A tryptophan, lying in a loop just ahead of the Cys-Gly-Pro-Cys motif typical of thioredoxins, was the landmark of this site. The target was a thioredoxin domain-containing protein from ticks (Ixodoidea), and the design was a helical minibinder of 80 residues.

Target sequence: MALSQSALQLCRPFRSTFYRCIYSGKALRAQYAIQDKEDFKSKVLNSKKPVVVNFRASWCGPCKMLTPRLESAVDARGEKLDLAKVDIDQQADLALEYEVEAVPAVIMFKDGQVVDRFLGLKDQDQINSFLDKAVGSS

Starting binder: DEEGRRLLRYFYRRYPKVTLAFMRYLYENPDEDPDEIVEEFYEEYRDQVEPEERDAFKEMLEYAAEKREEHLKNLEAILL

Backbone model:
């Protein structure tokens, strides 16, 4: 599969009239919705990067306010970390496993382990400080 | 109030699917009478909890319905 190897090199718009990435952008941009426990294991627990996990629900008003702030903050840090979204209505067992008793809840994972977390709506500065502890200062 | 929070936490841990289903229904229907929501949900779903826990289950539903407006104001959707 030459394209899968070349997709990492073809991410630039080169000689072709297409400069969009030929590979799946989702493989490099790690903002994804977790589909089940196996998906969580592969994308969060087995990740070589820090992964910030946003536990949320569609009926949760504060979650709707937090999500774009968190997405923007993760985007600003490029390839340093991934963002996984977990819908507690669909993934109640995951929420219980990590003791998520209220939403929004945000948990930082490094090397498959919880290293920090917060609960409730936070402003941009609080989110930035939270993320910087995981990716910036060590 | 502390007893209500304790019941909600208990049922969330023991019966997470039915508890979250109630929270979704409650928050997706803000204009419906909360007492009617509780009665309707209880009658339909009480068989999903052990018979000995059904009275406490209904108390939990009543607590969550009563606290809906407060939870929205506090930017939290489930507990606290």
């Amino acid at each position: 599969m030459a394209l899968s190897q070349s997709a990492l090199q073809l991410c630039r718009p080169f000689r072709s009239t297409f400069y969009r990435c030929i590979y799946s952008g989702k493989a490099l941009r790690a903002q994804y919705a977790i589909q089940d426990k196996e998906d969580f294991k592969s994308k969060v627990l087995n990740s070589k990067k820090p992964v910030v996990v946003n536990f949320r629900a569609s009926w949760c008003g504060p979650c709707k306010m937090l999500t774009p702030r968190l997405e923007s903050a993760v985007d600003a840090r490029g390839e340093k970390l991934d963002l996984a979204k977990v819908d507690i209505d669909q993934q109640a067992d995951l929420a219980l496993e990590y003791e998520v008793e209220a939403v929004p809840a945000v948990i930082m994972f490094k090397d498959g382990q919880v290293v920090d977390r917060f609960l409730g709506l936070k402003d941009q500065d609080q989110i930035n400080s939270f993320l910087d502890k995981a990716v910036g200062s060590s | 109030d502390e007893e209500g929070r304790r019941l909600l936490r208990y049922f969330y841990r023991r019966y997470p699917k039915v508890t979250l289903a109630f929270m979704r229904y409650l928050y997706e229907n803000p204009d419906e009478d909360p007492d009617e929501i509780v009665e309707e949900f209880y009658e339909e779903y009480r068989d999903q909890v052990e018979p000995e826990e059904r009275d406490a289950f209904k108390e939990m539903l009543e607590y969550a319905a009563e606290k809906r407006e407060e939870h929205l104001k506090n930017l939290e959707a489930i507990l606290l």

All structures and binding changes described here were computed, and none was observed in an experiment.

In the starting model, M23, R24 and Y27 of the binder's second helix gathered around that tryptophan, target W59, and R24 also formed a salt bridge with target D89. Earlier in the same helix, P16 rested on target L96 and L20 on target I88. The first helix brought R9, Y12 and R13 up to target E101, while the C-terminal tail ran past target W59, C60, E101 and V103. This design served as the current lead when the mutations began.

The mutant Y12→N with A77→W was computed to bind much more weakly. Binder Y12 had lain against target L96 and E101 and hydrogen-bonded to the backbone of V100, while binder A77 had sat against target W59 and C60. Asparagine may have been too short, or tryptophan too bulky, but the mutant could not be placed reliably enough to tell.

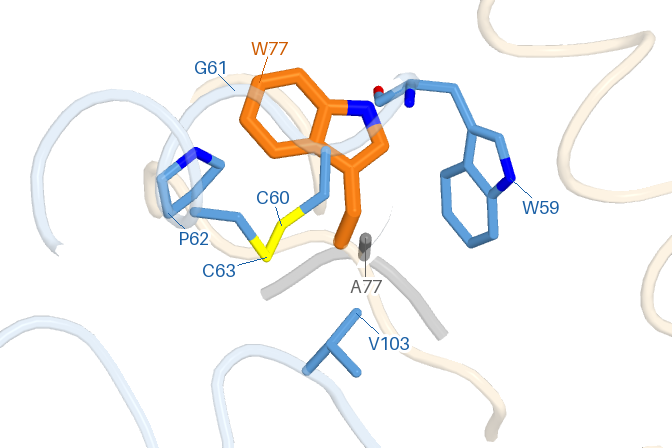
A77→W laid onto the lead's pose near target W59, C60 and V103, with the old side chain gray, the new one orange and target residues blue. Only one of the repeated predictions is pictured each time, with dashes for its possible hydrogen bonds; some don't hold up in repeat predictions, and the text doesn't count them.

P16→F with L79→H was a probable impairment, and a large one. Binder P16 had touched target L96, and L79 in the tail had leaned on target E101. Both mutations put aromatic rings where aliphatic side chains had fitted, so a mismatch of shape was plausible, although no dependable complex emerged to confirm it.

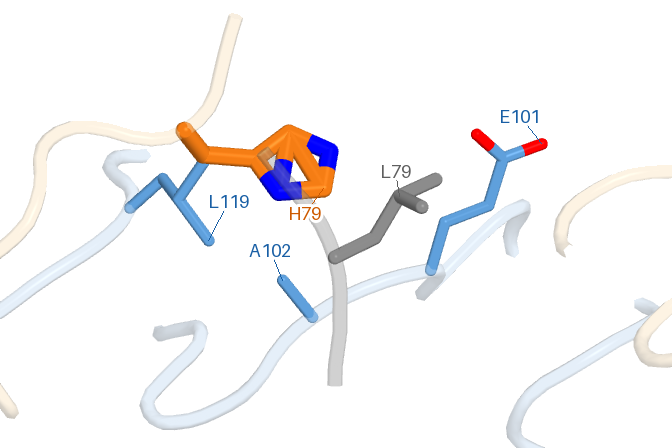
L79→H overlaid on the lead's pose, beside target E101, A102 and L119.

With L20→Y and I78→Q, binding was expected to fall far below that of the current lead. Binder L20 and I78 had made hydrophobic contacts with target I88 and W59, respectively. The new arrangement was uncertain, but tyrosine could have crowded the first contact, and polar glutamine could have covered the indole poorly.

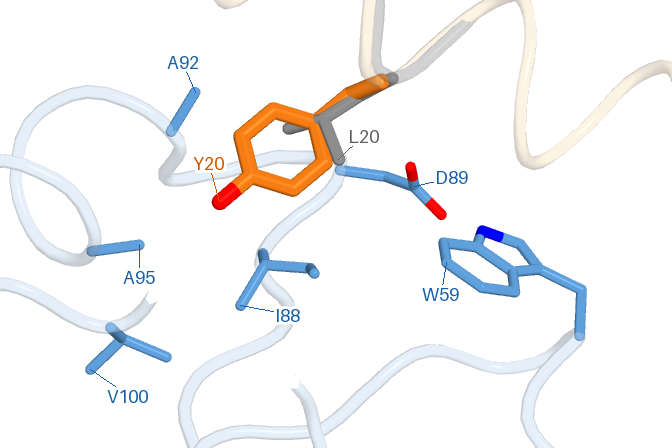
L20→Y superimposed on the lead's pose, among target W59, I88, D89 and A92.

The mutant carrying R13→V and L80→V gave a predicted loss of affinity. Valine could not keep the salt bridge from binder R13 to target E101, whereas binder L80 had no steady contact to lose. The missing charge or valine's low helix propensity may have contributed, though the model settled on no clear placement.

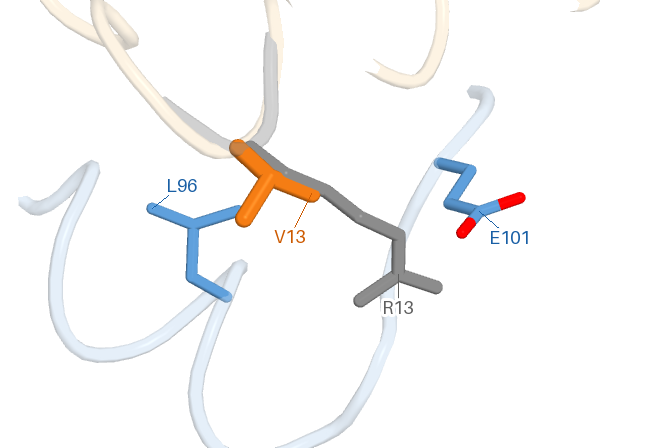
R13→V set onto the lead's pose, with target L96 and E101.

In this binder, L20→Y with M23→S sharply reduced modelled binding. The contacts at stake were binder L20 with target I88 and binder M23 with target W59, and their replacements were unresolved. Serine offers little of the surface that methionine can spread over an aromatic ring. Tyrosine at position 20 had now fared badly with different partners, which raised suspicion without isolating it.

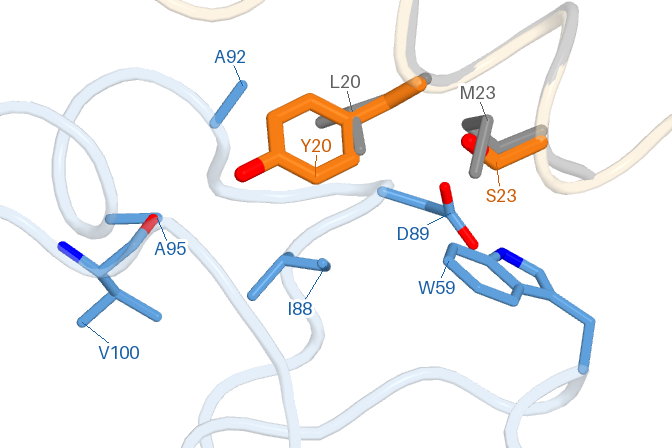
L20→Y and M23→S laid onto the lead's pose, around target W59, I88 and A92.

Much weaker binding was computed for R24→Y with I78→Y. Both original binder residues had touched target W59, and R24 had also paired with target D89. A neutral tyrosine could not supply that salt bridge, and another in the tail may have been too large. The mutant had no trustworthy pose against which to check either idea.

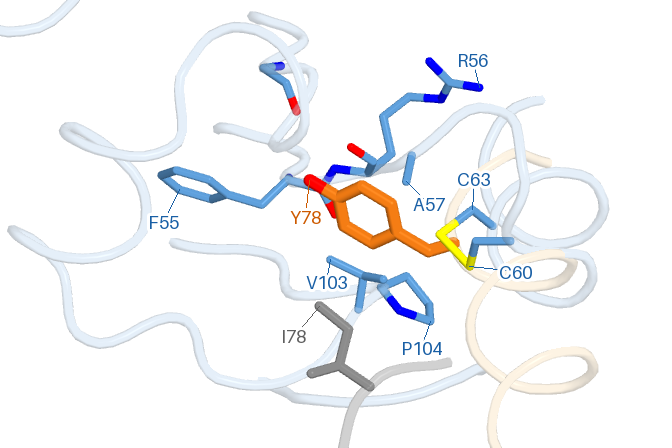
I78→Y overlaid on the lead's pose, near target C60, C63, V103 and P104.

A77→L with I78→V was a probable wash, so the current lead stayed. Like the alanine before it, binder L77 lay against target W59 and C60 and shared a backbone hydrogen bond with V103. At binder position 78, the smaller valine met target A102 instead of W59. The tail apparently tolerated this aliphatic exchange, perhaps because its backbone pairing survived.

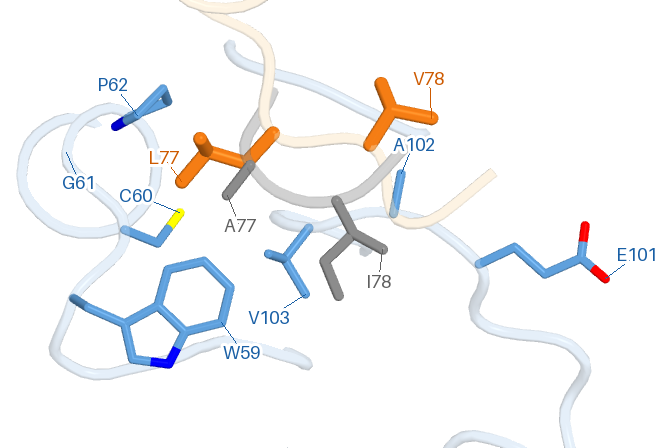
A77→L and I78→V with target W59, C60, A102 and V103.

Once Y12→S and R24→K were introduced, binding was expected to decrease steeply. Serine was probably too short to reach target L96 and the V100 backbone as binder Y12 had. Lysine kept the charge that suited target D89, but lacked the flat guanidinium group that can lie against a ring such as target W59. Neither new side chain's contacts could be assigned with confidence.

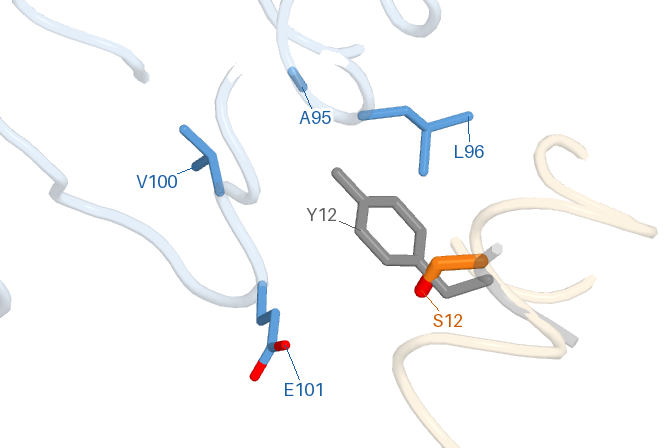
Y12→S beside target A95, L96, V100 and E101.

The Y12→F and R24→E mutant showed a large loss of predicted affinity. Phenylalanine retained the ring of binder Y12 but lacked a hydroxyl to offer the backbone of target V100. Glutamate put a negative charge where binder R24 had paired with target D89. Repulsion was a reasonable inference, although the binding geometry remained undetermined.

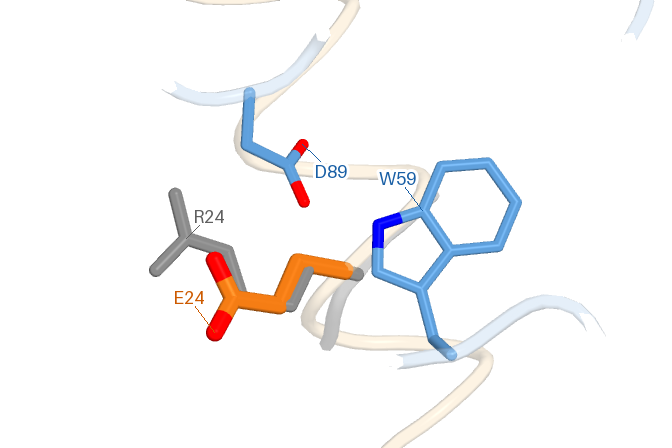
R24→E superimposed on the lead's pose, next to target W59 and D89.

L20→R together with E28→L reduced binding in the model. Binder L20 had covered target I88, while binder E28 had only grazed target S58 and W59. With no reliable structure for the mutant, a charge introduced at a hydrophobic contact was the likelier explanation, but an unproven one.

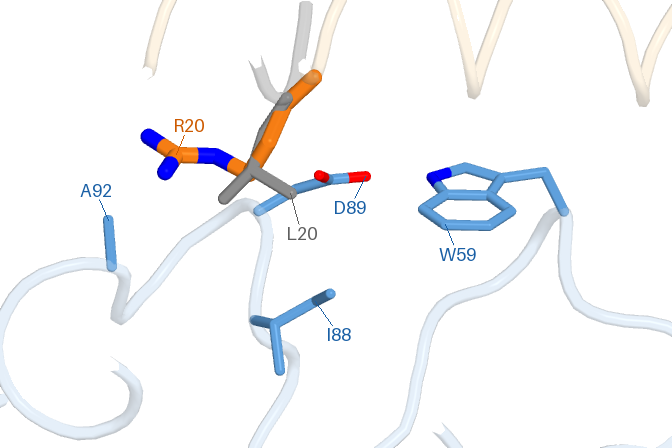
L20→R among target W59, I88, D89 and A92.

For R24→F with E76→V, the computed result was far weaker binding. Binder E76 had merely brushed target P62, V103 and L119, whereas binder R24 had engaged both W59 and D89. Phenylalanine might still have met the indole but could not pair with the aspartate. Where this mutant would sit was unclear.

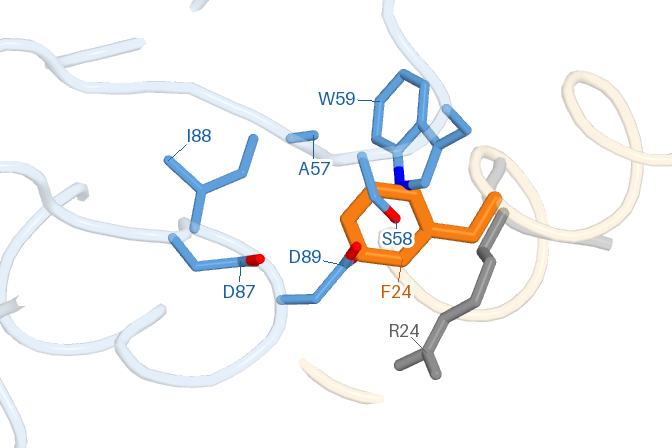
R24→F set onto the lead's pose, near target S58, W59, D87 and D89.

P16→M with R24→W probably impaired binding severely. Methionine replaced the compact binder proline next to target L96, and tryptophan removed the charge facing target D89. No convincing complex was obtained, and nothing suggested that a larger ring beside target W59 could make up for the salt bridge.

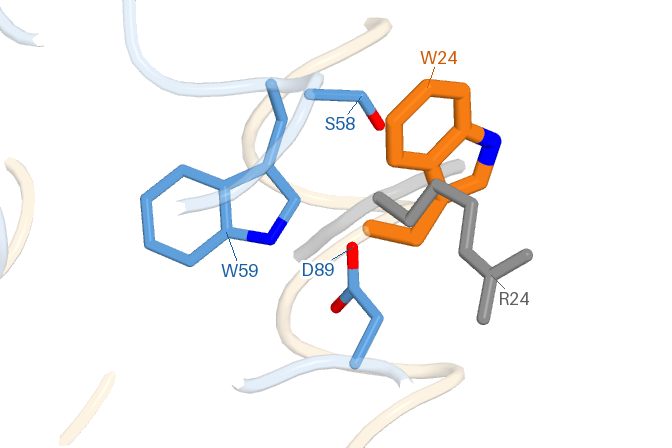
R24→W with target S58, W59 and D89.

With R9→G and M23→D in place, binding was expected to drop far below the current lead's. Glycine removed the salt bridge from binder R9 to target E101, and aspartate put a short, charged group where binder M23 had covered target W59. Both are also poor helix formers, so local structure may have suffered, though the pose was too uncertain to say.

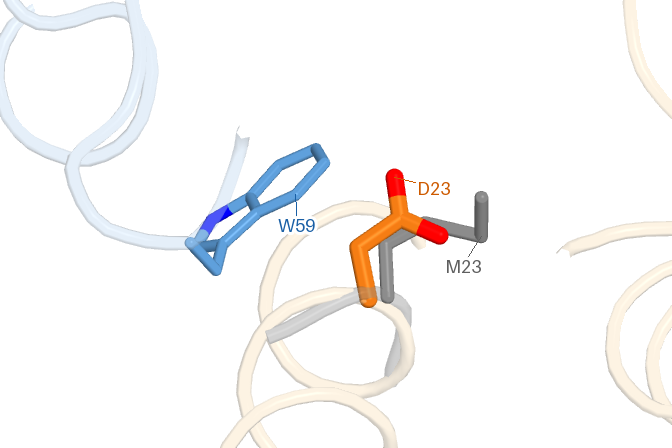
M23→D laid onto the lead's pose, beside target W59.

The mutant combining R9→Q and R24→D brought a large predicted affinity loss. These binder arginines had paired with target E101 and D89, respectively. The mutant found no well-defined position, as might follow from neutralizing one charge and reversing the other against an acidic surface.

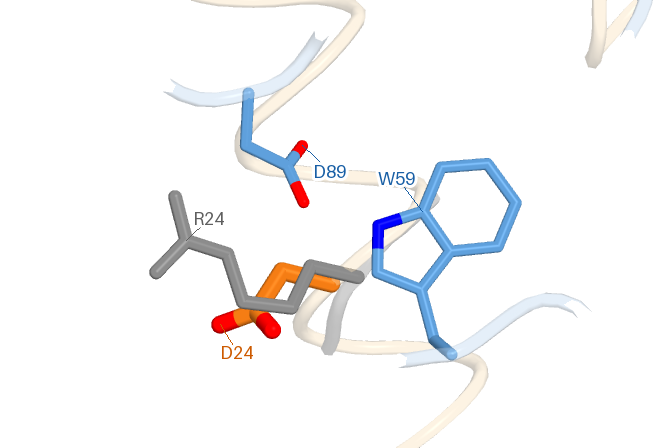
R24→D overlaid on the lead's pose, with target W59 and D89.

R9→N with M23→Q lowered modelled binding. Asparagine gave up the binder's charge pairing between position 9 and target E101, and glutamine offered target W59 a more polar side chain of about methionine's length. That similar reach may explain why the setback was milder than with serine or aspartate at position 23, but the partner mutations differed and the new contacts were unresolved.

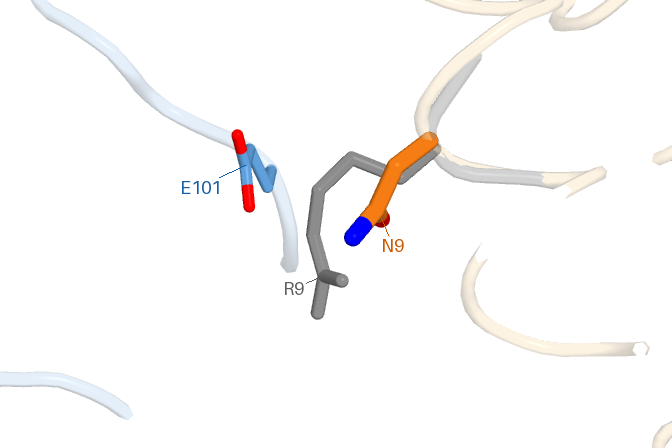
R9→N superimposed on the lead's pose, next to target E101.

R9→K with L20→R was computed to bind much less tightly. Lysine preserved the charge facing target E101, while arginine again replaced the binder leucine on target I88. The loss exceeded that of the earlier L20→R mutant, hinting that lysine was an imperfect substitute at position 9. That comparison was loose, since the earlier mutant also carried E28→L and neither had a secure pose.

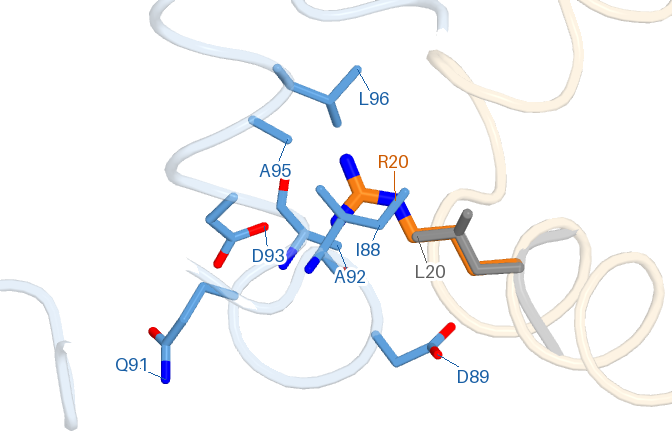
L20→R set onto the lead's pose, among target I88, D89, A92 and L96.

Y12→R with L75→P was a probable improvement, and a large one, so this mutant became the current lead. Binder R12 kept the tyrosine's contact with target L96 and its hydrogen bond to the V100 backbone, but no longer lay against E101. Binder L75 had skimmed target P62, P104 and L121, and P75 skimmed only P62.

Elsewhere, binder H71 settled against target P62 and binder L80 against target I88 and A102, while the salt bridge from binder R13 to target E101 disappeared. Arginine may have suited the acidic neighborhood, and proline may have steered the tail into a better path. Their shares of the predicted gain could not be separated.

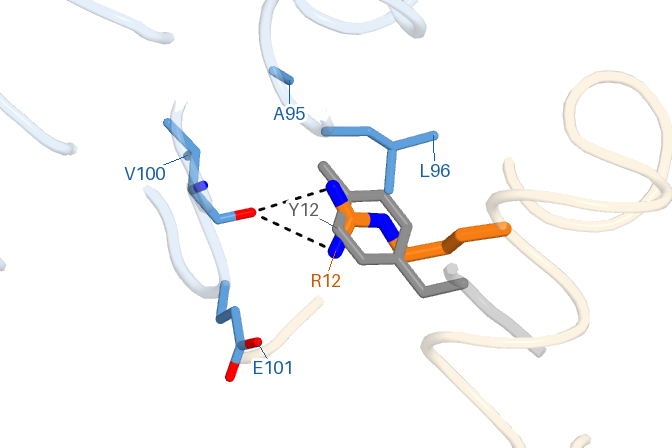
Y12→R beside target A95, L96, V100 and E101.

Once A64→H and A77→P were added, binding was expected to rise far above that of the current lead, and both were kept. Position 64, in the binder's fourth helix, made no steady target contact before or after. Binder A77 had by then shifted away from target W59 and was only loosely touching P62, A102, V103, P104 and G120, whereas P77 rested against target L119 and G120.

Binder R9 also gained close packing with target E101, and a backbone hydrogen bond between binder E76 and target L121 was lost. Proline plausibly stiffened the tail while adding nonpolar surface, though an indirect contribution from H64 could not be excluded.

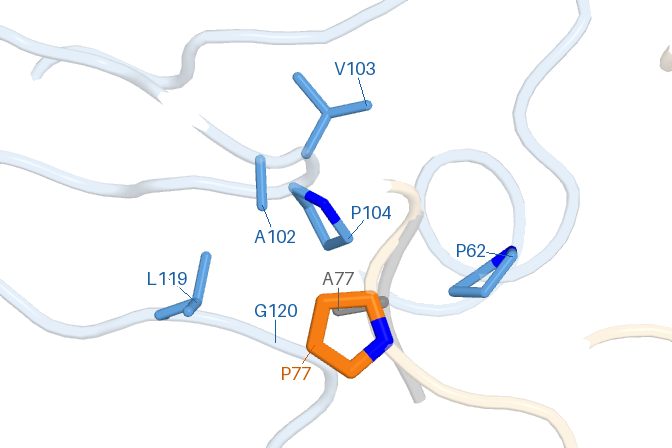
A77→P with target P62, V103, L119 and G120.

That mutant was the best design overall. It carried Y12→R, A64→H, L75→P and A77→P, had a confidently modelled interface, and was predicted to bind far better than the start.

Final binder: DEEGRRLLRYFRRRYPKVTLAFMRYLYENPDEDPDEIVEEFYEEYRDQVEPEERDAFKEMLEYHAEKREEHLKNPEPILL

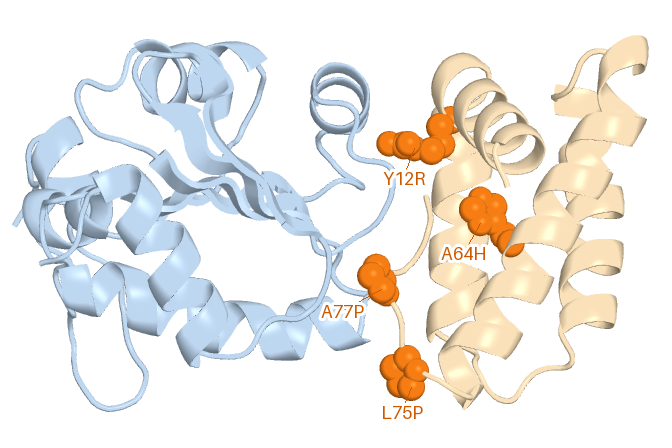
The whole final complex, with the target pale blue, the binder pale orange and the side chains that differ from the start as orange spheres.

On this target, the predictions favored surrounding W59 with binder M23, R24, Y27 and I78, and covering target I88 with an aliphatic side chain such as binder L20. The acidic residues were best met by arginines, with binder R24 at target D89 and binder R9 at target E101. Binder position 12 appeared to need enough length to reach target L96 and a hydrogen-bond donor for the V100 backbone, but no aromatic ring. The salt bridge from binder R13 was dispensable in the improved designs.

The predictions also favored a proline-containing tail that paired its backbone with the target's. In the final model, binder H71 met target P62, and binder P77 met L119 and G120. Binder I78 lay against target W59 and C60 and held the backbone hydrogen bond to V103 that A77 had made at the start. Binder L80 nestled among target I88 and V100 through V103, with its backbone bonded to that of E101.

The disfavored mutants included all those that replaced R9 or R24, even with lysine, as well as those with tyrosine or arginine at 20, a polar residue at 23, a short polar residue or phenylalanine at 12, or glutamine or tyrosine at 78. New aromatic side chains at 16, 77 and 79 also accompanied predicted losses. Every mutant carried two mutations, so each of these preferences remained an inference from pairs.